# Editing a minibinder against a Chitinophaga response regulator

An exposed isoleucine, set on a helix among acidic side chains, marks this site on a response regulator receiver domain-containing protein from Chitinophaga. A neighbouring loop offers proline, phenylalanine and arginine. The binder is a 63-residue minibinder. All structures and outcomes here come from computed predictions, not from measurements.

Target sequence: MKKKILIVEDEFIVAEDIQLTLQRAGYEVTDIAISVPAAIQSINDRLPELVLLDIFLQGPESGLELGKELDSRAIPFIYLTANNNPQIQAAARRTNPKAFMAKPFRDKDLLANVQRALLAP

Starting binder: MNFEEVAEYYIKILKRFGGTEKHAKELYEKLQELKDKGLYPPYEVGHKVLEEFIEKVKKERAQ

Here is the predicted structure of the unmutated complex.
């Protein structure tokens, strides 16, 4: 069965690009969520094996709050971000992500990080 | 990532949204112009250029 991945990204162009890259590599994308509440509902509806999430989402909650929730549920996740603020990156690290990836990124780097995150129980 | 890899990232996405090789050349030239002016490569700048080109593609296809 294909590994299931949730994308949490409010930039539609970026989310669709990631979805196509993952689908071509043989992954299933369960949903594209554009907010923390939508992401949580999507997880409750269908548990993904990995979450890709932007630290900065539009709306009242940040991706760091989702990262804390994912960590508490033991759901693996990767941050995708254009933000290189050291304090934000330090806070994100404390949520135990499988990886950090900067935007823009190469498809091969995305796929390598996804594969690694899925192999580590 | 070097400039060519960053340009390839944006061009790939443009093509996924219906851009042609002509659109890709125009996007590349715009990115090169911004680089030459010292306005590139901040992600926000590159992403905004991409959004503008995708909107252009959409408008052309609606005509």
């Amino acid at each position: 069965m294909k590994k299931k991945i949730l994308i949490v990204e409010d930039e539609f162009i970026v989310a669709e690009d990631i979805q196509l890259t993952l689908q071509r590599a043989g992954y299933e994308v369960t949903d594209i969520a554009i907010s923390v509440p939508a992401a949580i509902q999507s997880i409750n509806d269908r548990l993904p094996e990995l979450v890709l999430l932007d630290i900065f989402l539009q709306g009242p909650e940040s991706g760091l709050e989702l990262g804390k929730e994912l960590d508490s549920r033991a759901i693996p996740f990767i941050y995708l971000t254009a933000n290189n603020n050291p304090q934000i990156q330090a806070a994100a690290r404390r949520t135990n992500p499988k990886a950090f990836m900067a935007k823009p990124f190469r498809d091969k780097d995305l796929l390598a990080n996804v594969q690694r995150a899925l192999l580590a129980p | 990532m070097n400039f060519e890899e960053v340009a390839e990232y944006y061009i790939k996405i443009l093509k996924r949204f219906g851009g042609t090789e002509k659109h890709a050349k125009e996007l590349y030239e715009k990115l090169q112009e911004l680089k030459d002016k010292g306005l590139y490569p901040p992600y926000e700048v590159g992403h905004k250029v991409l959004e503008e080109f995708i909107e252009k593609v959409k408008k052309e296809r609606a005509q």

Each mutant is compared with the baseline, the best design so far, and its edits are kept only where stated. Residues belong to the binder unless marked as the target's.

## Asparagine in place of His47, glutamine in place of Ile54

Q: In helix 3, His47 rests on target Glu11 and Ile54 on target Ile13. Would these edits tighten or loosen the grip?

A: Loosen it greatly, the prediction says. Asn47 hydrogen-bonds to target Glu11 and Gln54 still meets target Ile13, but polar amides probably make poor cover for this partly greasy patch.

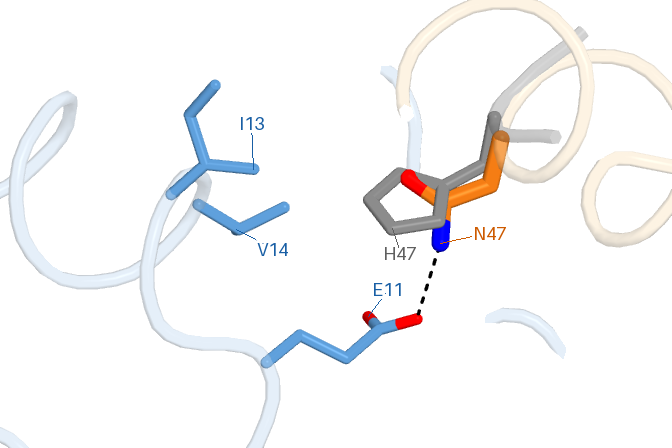
Asparagine in place of His47 near target Glu11, Ile13 and Val14, with the old side chain gray, the new orange and the target blue. Each close-up shows one of several predicted models, with close polar atoms joined by dashes; only those that persist from model to model count as bonds in the text.

## Valine in place of Ile13, serine in place of Phe17

Q: In helix 1, Ile13 touches target Asp17, while Phe17 covers target Phe12, Ile13 and Glu16. Are these edits expected to enhance or reduce affinity?

A: They are expected to reduce it sharply. No reliable bound arrangement emerges, perhaps because both smaller side chains leave hydrophobic space unfilled.

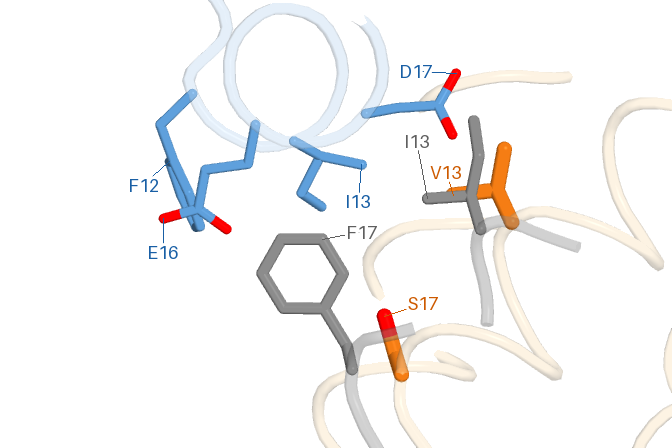
Valine and serine at 13 and 17, near target Phe12, Ile13, Glu16 and Asp17.

## Threonine in place of Val6, lysine in place of Tyr43

Q: Val6 in helix 1 touches target Pro104; Tyr43 in helix 3 lies against target Ala82, Lys103 and Pro104. Would you expect these edits to destabilise the complex?

A: Yes, it is likely destabilised severely, and the binder's placement becomes uncertain. Both edits add polarity around target Pro104, and Lys43 may also repel target Lys103.

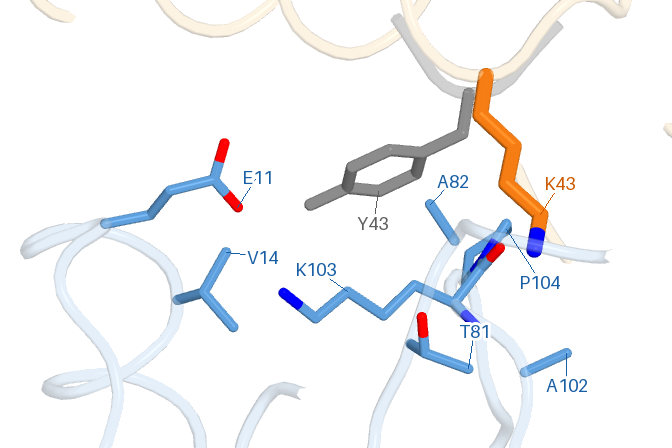
Lysine at 43, overlaid on the baseline's pose near target Ala82, Lys103 and Pro104.

## Tryptophan in place of Tyr43, glycine in place of Glu51

Q: Tyr43 sits by target Ala82, Lys103 and Pro104, and Glu51 in helix 3 grazes target Ile13. Tighter or looser binding after these edits?

A: Far looser, by prediction, with no dependable docking. Tryptophan may be too bulky, or glycine may weaken the helix.

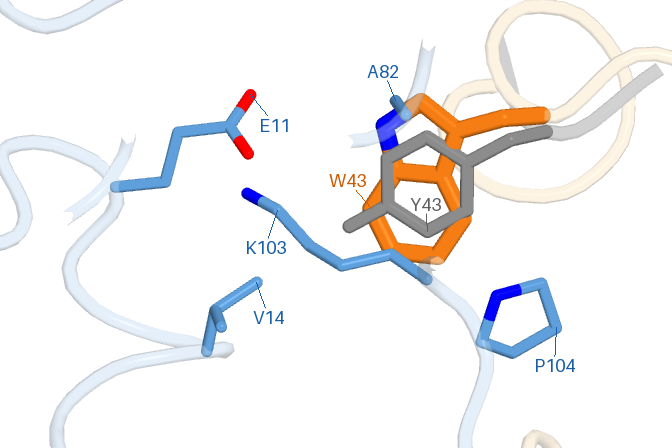
Tryptophan at 43, near target Ala82, Lys103 and Pro104.

## Proline in place of Lys12, leucine in place of Phe17

Q: Lys12 in helix 1 forms salt bridges with target Asp17 and Asp107, and Phe17 covers target Phe12, Ile13 and Glu16. Would these edits hurt how the binder sticks?

A: Yes, they are predicted to hurt badly, leaving no trustworthy complex. Proline removes the charge and probably disrupts the helix, obscuring leucine's own effect.

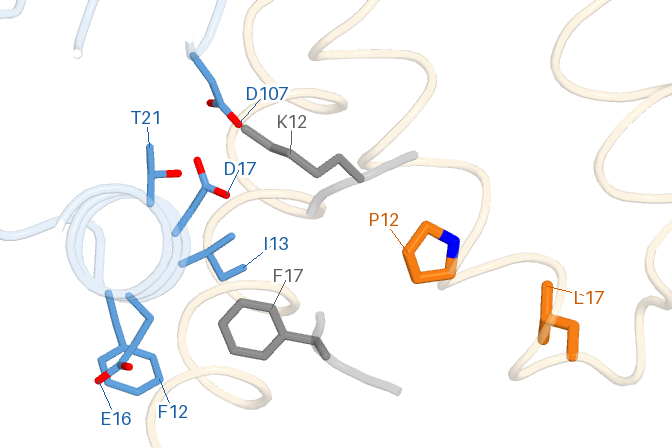
Proline and leucine at 12 and 17, overlaid on the baseline's pose near target Phe12, Ile13, Asp17 and Asp107.

## Isoleucine in place of Tyr40, leucine in place of His47

Q: Tyr40, in a loop, has no lasting target contact; His47 rests on target Glu11. Briefly: these edits and binding?

A: They improve predicted binding, and this mutant becomes the baseline. Leu47 reaches target Val14 as well as Glu11, while Ile40 stays off the interface. Added hydrophobic contact is a plausible cause, though neither edit is tested alone.

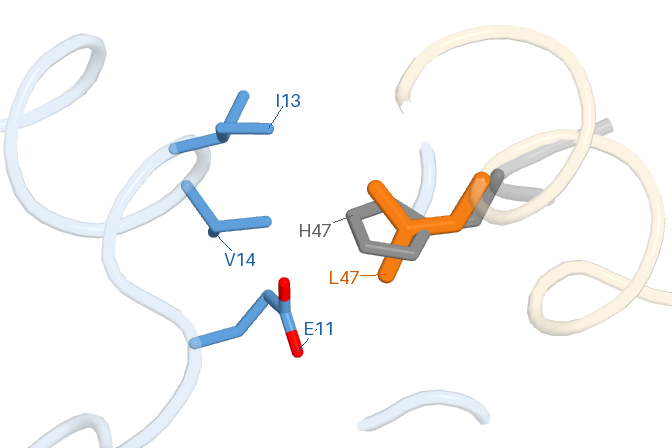
Leucine at 47, near target Glu11, Ile13 and Val14.

## Glutamine in place of Ile13, methionine in place of Phe17

Q: Ile13 touches target Asp17, and the Phe17 ring meets target Phe12, Ile13 and Glu16. Would these edits tighten or loosen the grip?

A: Loosen it considerably, as modelled. Gln13 gains a hydrogen bond to target Asp17, but Met17 only brushes target Glu16, and Arg16 shifts its salt bridge from target Asp17 to Glu16. The new bond apparently cannot repay the lost ring packing.

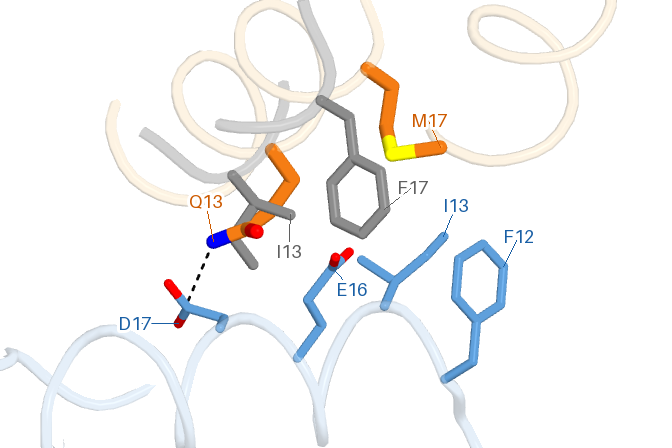
Glutamine and methionine at 13 and 17, near target Phe12, Ile13, Glu16 and Asp17.

## Isoleucine in place of Val6, lysine in place of Glu51

Q: Val6 touches target Pro104, and Glu51 now lies close to target Glu11. Are these edits expected to enhance or reduce affinity?

A: They are expected to enhance it, and both join the baseline. Lys51 forms a salt bridge with target Glu11 and leans on target Ile13, so attraction probably replaces repulsion. Ile6 keeps its contact and may share the credit. Tyr9 gains target Phe105, while Leu47 loses target Val14.

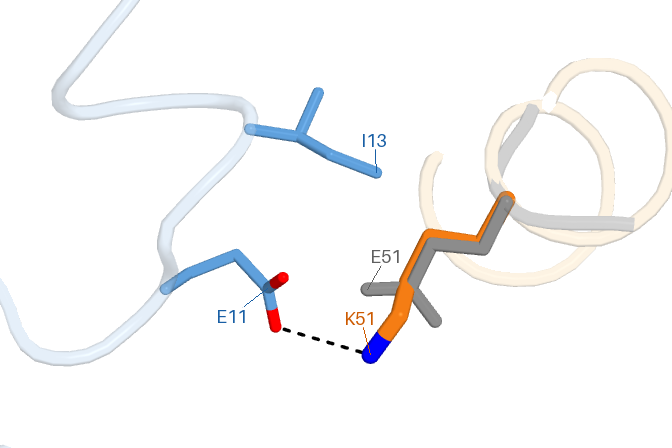
Lysine at 51, near target Glu11 and Ile13.

## Threonine in place of Ile6, tyrosine in place of Lys51

Q: Ile6 presses on target Pro104, and Lys51 pairs with target Glu11 while touching target Ile13. Would you expect these edits to destabilise the complex?

A: Yes, it is likely destabilised. Thr6 hardly reaches target Pro104, and Tyr51 offers target Glu11 a hydrogen bond instead of a salt bridge. Either loss could matter.

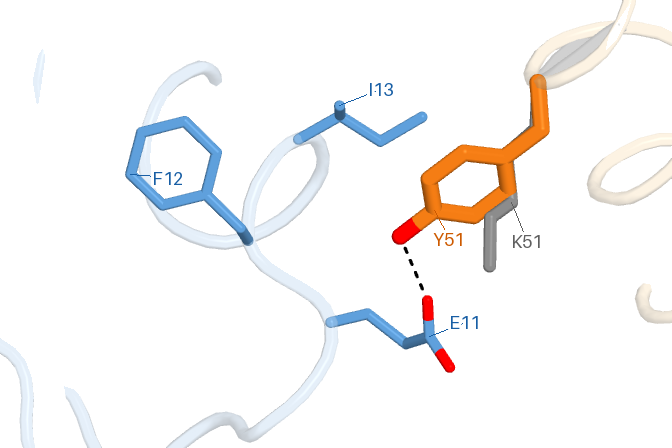
Tyrosine at 51, near target Glu11, Phe12 and Ile13.

## Aspartates in place of Pro41 and Pro42

Q: Neither loop proline has a consistent target contact. Tighter or looser binding after these edits?

A: Tighter, by prediction, and both aspartates enter the baseline. They make no regular target contact either, so contacts do not explain the gain. Acidic residues just before a helix can stabilise its start, which might apply to helix 3.

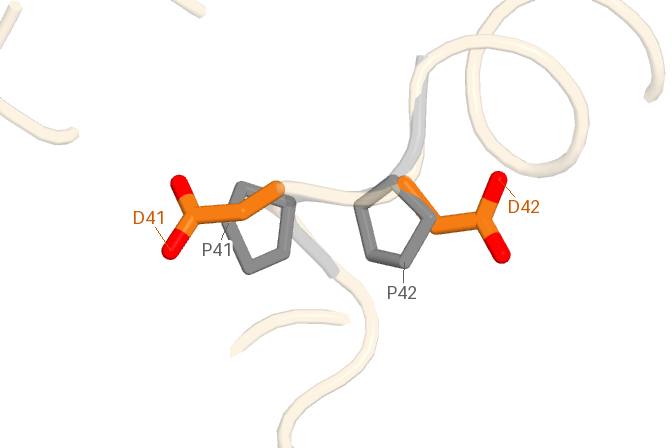
Aspartates at 41 and 42, with no target residue close enough to draw.

## Methionine in place of Tyr43, leucine in place of Ile54

Q: Tyr43 spans target Ala82, Lys103 and Pro104, and Ile54 meets target Ile13. Would these edits hurt how the binder sticks?

A: Yes, they are predicted to hurt. Leu54 retains its partner, but Met43 misses target Ala82, and Tyr9 loses target Phe105. A flexible chain may fill this spot less well than tyrosine's flat ring.

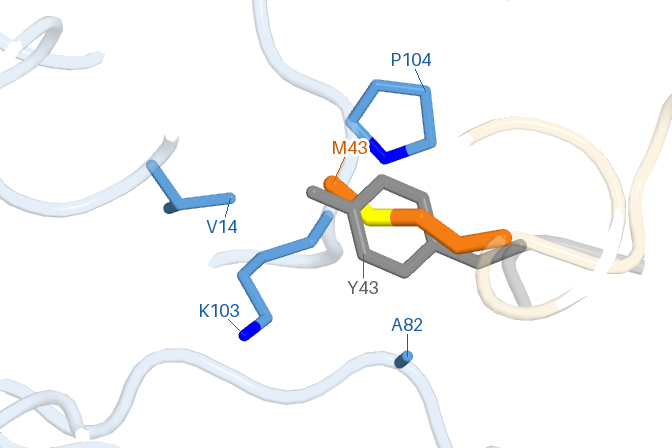
Methionine at 43, near target Ala82, Lys103 and Pro104.

## Histidine in place of Lys12, leucine in place of Ile13

Q: Lys12 bridges target Asp17 and Asp107, and Ile13 touches target Asp17. Briefly: these edits and binding?

A: They strongly impair predicted binding. Leu13 keeps its contact, but His12 makes only a hydrogen bond to target Asp17. Shorter and mostly neutral, histidine seems unable to serve both acids. Ile6 and Tyr9 also lose contacts with the target loop.

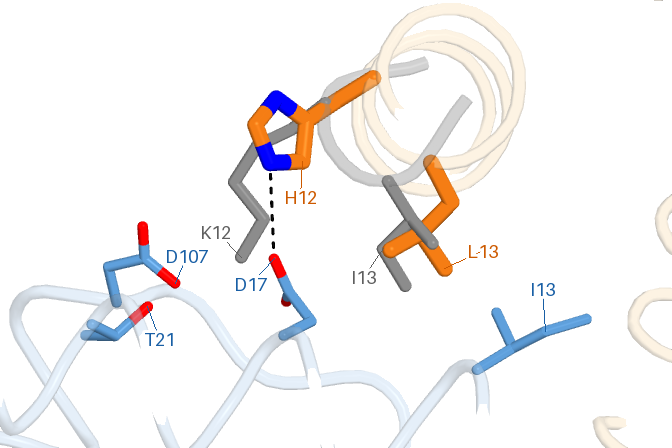
Histidine and leucine at 12 and 13, near target Asp17 and Asp107.

## Tryptophan in place of Phe17, tyrosine in place of Ile54

Q: Phe17 covers target Phe12, Ile13 and Glu16, and Ile54 also meets target Ile13. Would these edits tighten or loosen the grip?

A: Loosen it, in the model. Both new rings keep the old partners, so the contacts explain little. Lys51 loses target Ile13, which may reflect crowding.

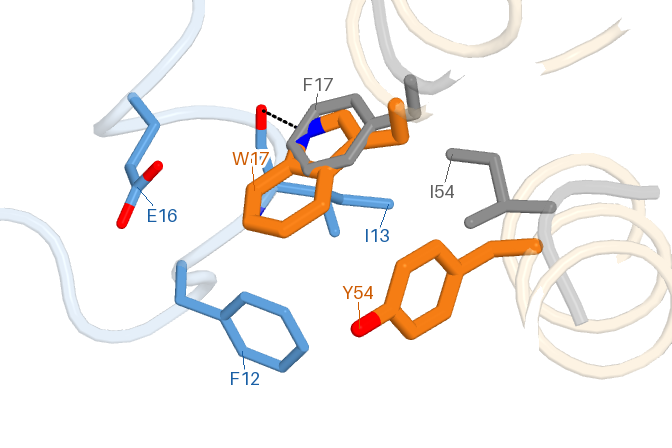
Tryptophan and tyrosine at 17 and 54, near target Phe12, Ile13 and Glu16.

## Isoleucine in place of Tyr9, asparagine in place of Ile13

Q: Tyr9 in helix 1 lies on target Pro104 and Phe105, and Ile13 on target Asp17. Are these edits expected to enhance or reduce affinity?

A: They are expected to reduce it greatly. Ile9 adds target Arg106 and Asn13 keeps target Asp17, yet Met1, Ile6 and Lys12 each lose a packing contact. Helix 1 may sit less snugly without these larger or greasier side chains.

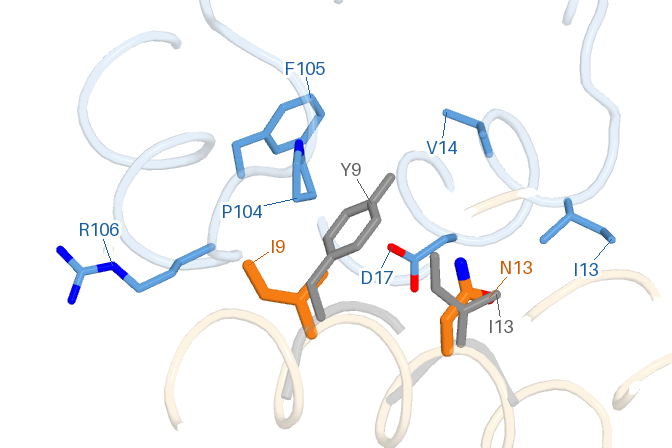
Isoleucine and asparagine at 9 and 13, near target Asp17, Pro104, Phe105 and Arg106.

## Phenylalanine in place of Arg16, isoleucine in place of Leu47

Q: Arg16 in helix 1 forms a salt bridge with target Asp17, hydrogen-bonds to its backbone and to target Thr21, and touches target Leu20. Leu47 meets target Glu11 and Ile13. Would you expect these edits to destabilise the complex?

A: Yes, it is likely destabilised by a wide margin. Phe16 rests on target Glu16 and Leu20 without any polar bonds, and Ile47 only skims the target. Both losses probably contribute.

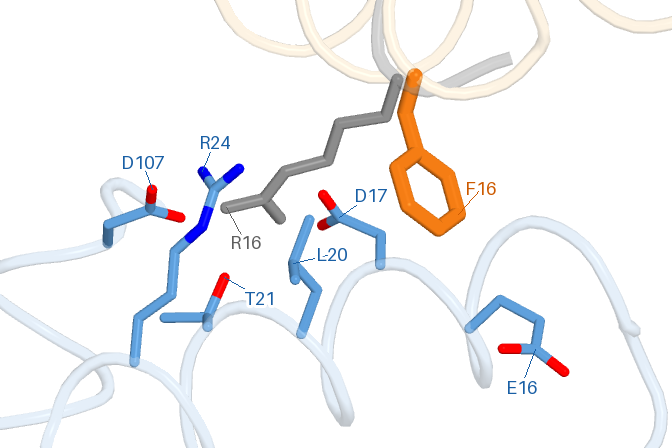
Phenylalanine at 16, near target Glu16, Asp17, Leu20 and Thr21.

## Valine in place of Phe17, methionine in place of Ile54

Q: Phe17 lies across target Phe12, Ile13 and Glu16, with Ile54 also against target Ile13. Tighter or looser binding after these edits?

A: Much looser, as computed. Met54 holds its contact, but Val17 scarcely reaches target Ile13 and appears too short to replace the ring.

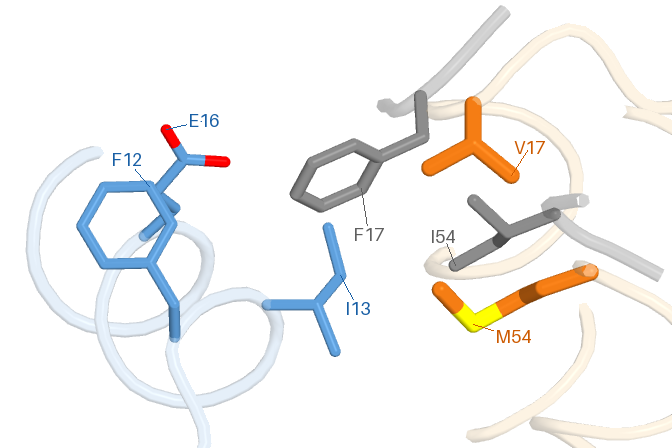
Valine and methionine at 17 and 54, near target Phe12, Ile13 and Glu16.

## Alanine in place of Tyr9, proline in place of Phe17

Q: Tyr9 covers target Pro104 and Phe105; Phe17 covers target Phe12, Ile13 and Glu16. Would these edits hurt how the binder sticks?

A: Yes, they are predicted to hurt severely, and no convincing binding mode remains. Two aromatic contacts disappear, and proline may distort helix 1.

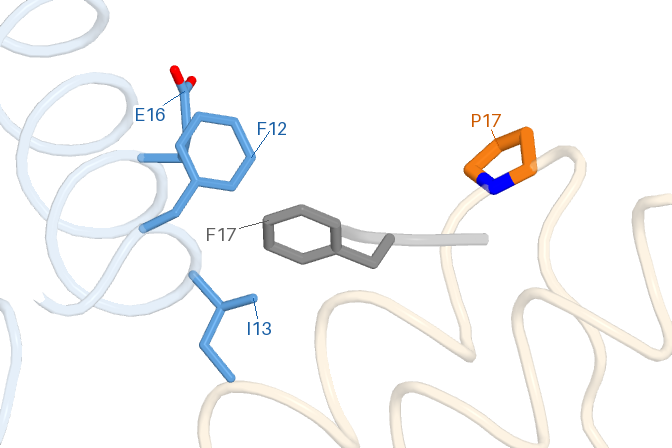
Proline at 17, overlaid on the baseline's pose near target Phe12, Ile13 and Glu16.

## Leucine in place of Met1, lysine in place of Arg16

Q: Met1, at the chain's tip, touches target Pro104 and Phe105. Arg16 bonds to target Asp17 and Thr21, close to target Arg24. Briefly: these edits and binding?

A: They impair predicted binding, for reasons the contacts do not reveal. Leu1 adds target Arg106, and Lys16 keeps the bonds without sitting so near target Arg24.

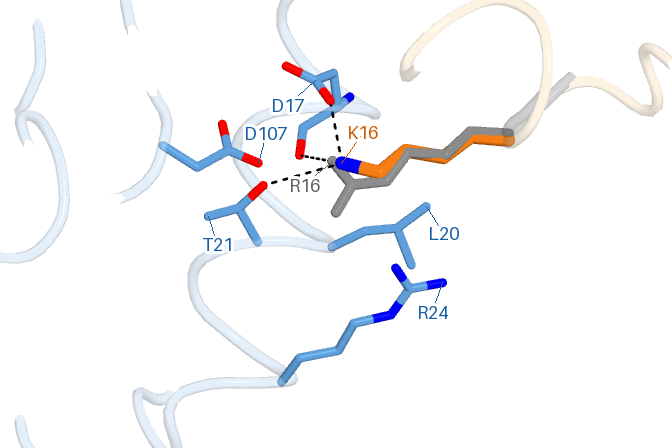
Lysine at 16, near target Asp17, Leu20, Thr21 and Arg24.

## Glycine in place of Met1, arginine in place of Glu5

Q: Met1 rests on target Pro104 and Phe105, and Glu5 in helix 1 forms a salt bridge with target Arg106. Would these edits tighten or loosen the grip?

A: Loosen it markedly, the prediction says. Gly1 loses hold of the target, and Arg5 sets a positive charge against target Arg106. Lost packing and repulsion probably add up.

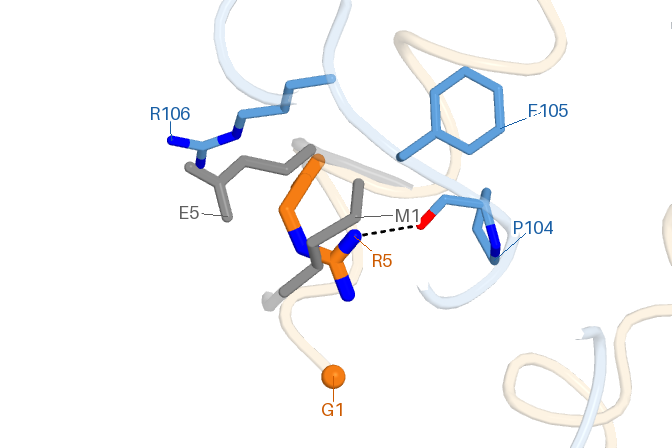
Glycine and arginine at 1 and 5, near target Pro104, Phe105 and Arg106.

## The resulting design

The best design carries Ile6, Ile40, Asp41, Asp42, Leu47 and Lys51. It is predicted to bind far better than the start, with a confidently modelled interface.

Final binder: MNFEEIAEYYIKILKRFGGTEKHAKELYEKLQELKDKGLIDDYEVGLKVLKEFIEKVKKERAQ

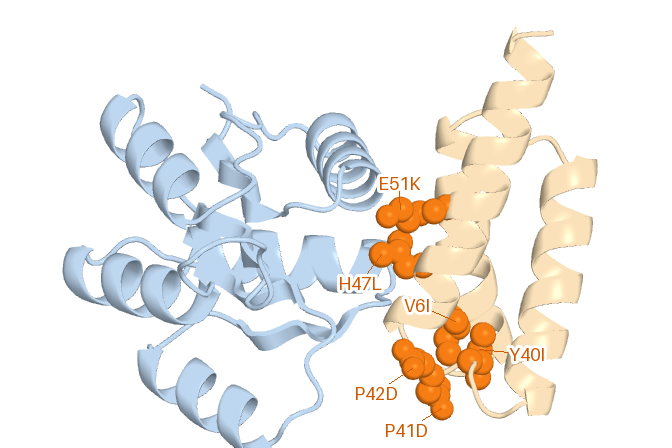
The whole final complex, target pale blue and binder pale orange, with side chains that differ from the start as orange spheres.

## What this target wants from a binder

Every mutant pairs two edits, so single-position preferences are inferences. The predictions favor hydrophobic cover on two patches. Around target Ile13, that means phenylalanine at 17, leucine at 47 and 50, and isoleucine at 54, with the binder's own Ile13 nearby against target Asp17. Around target Pro104, it means methionine at 1, isoleucine at 6, and tyrosines at 9 and 43.

They also favor complementary charges: Lys12 for target Asp17 and Asp107, Arg16 for target Asp17, Lys51 for target Glu11, and Glu5 for target Arg106. Away from the interface, they prefer aspartates to prolines at 41 and 42.

They weigh against shrinking or enlarging the rings at 17 and 43, trading hydrophobic contacts for polar ones, putting proline or glycine in the contact helices, and facing target Glu11 or Arg106 with a like charge.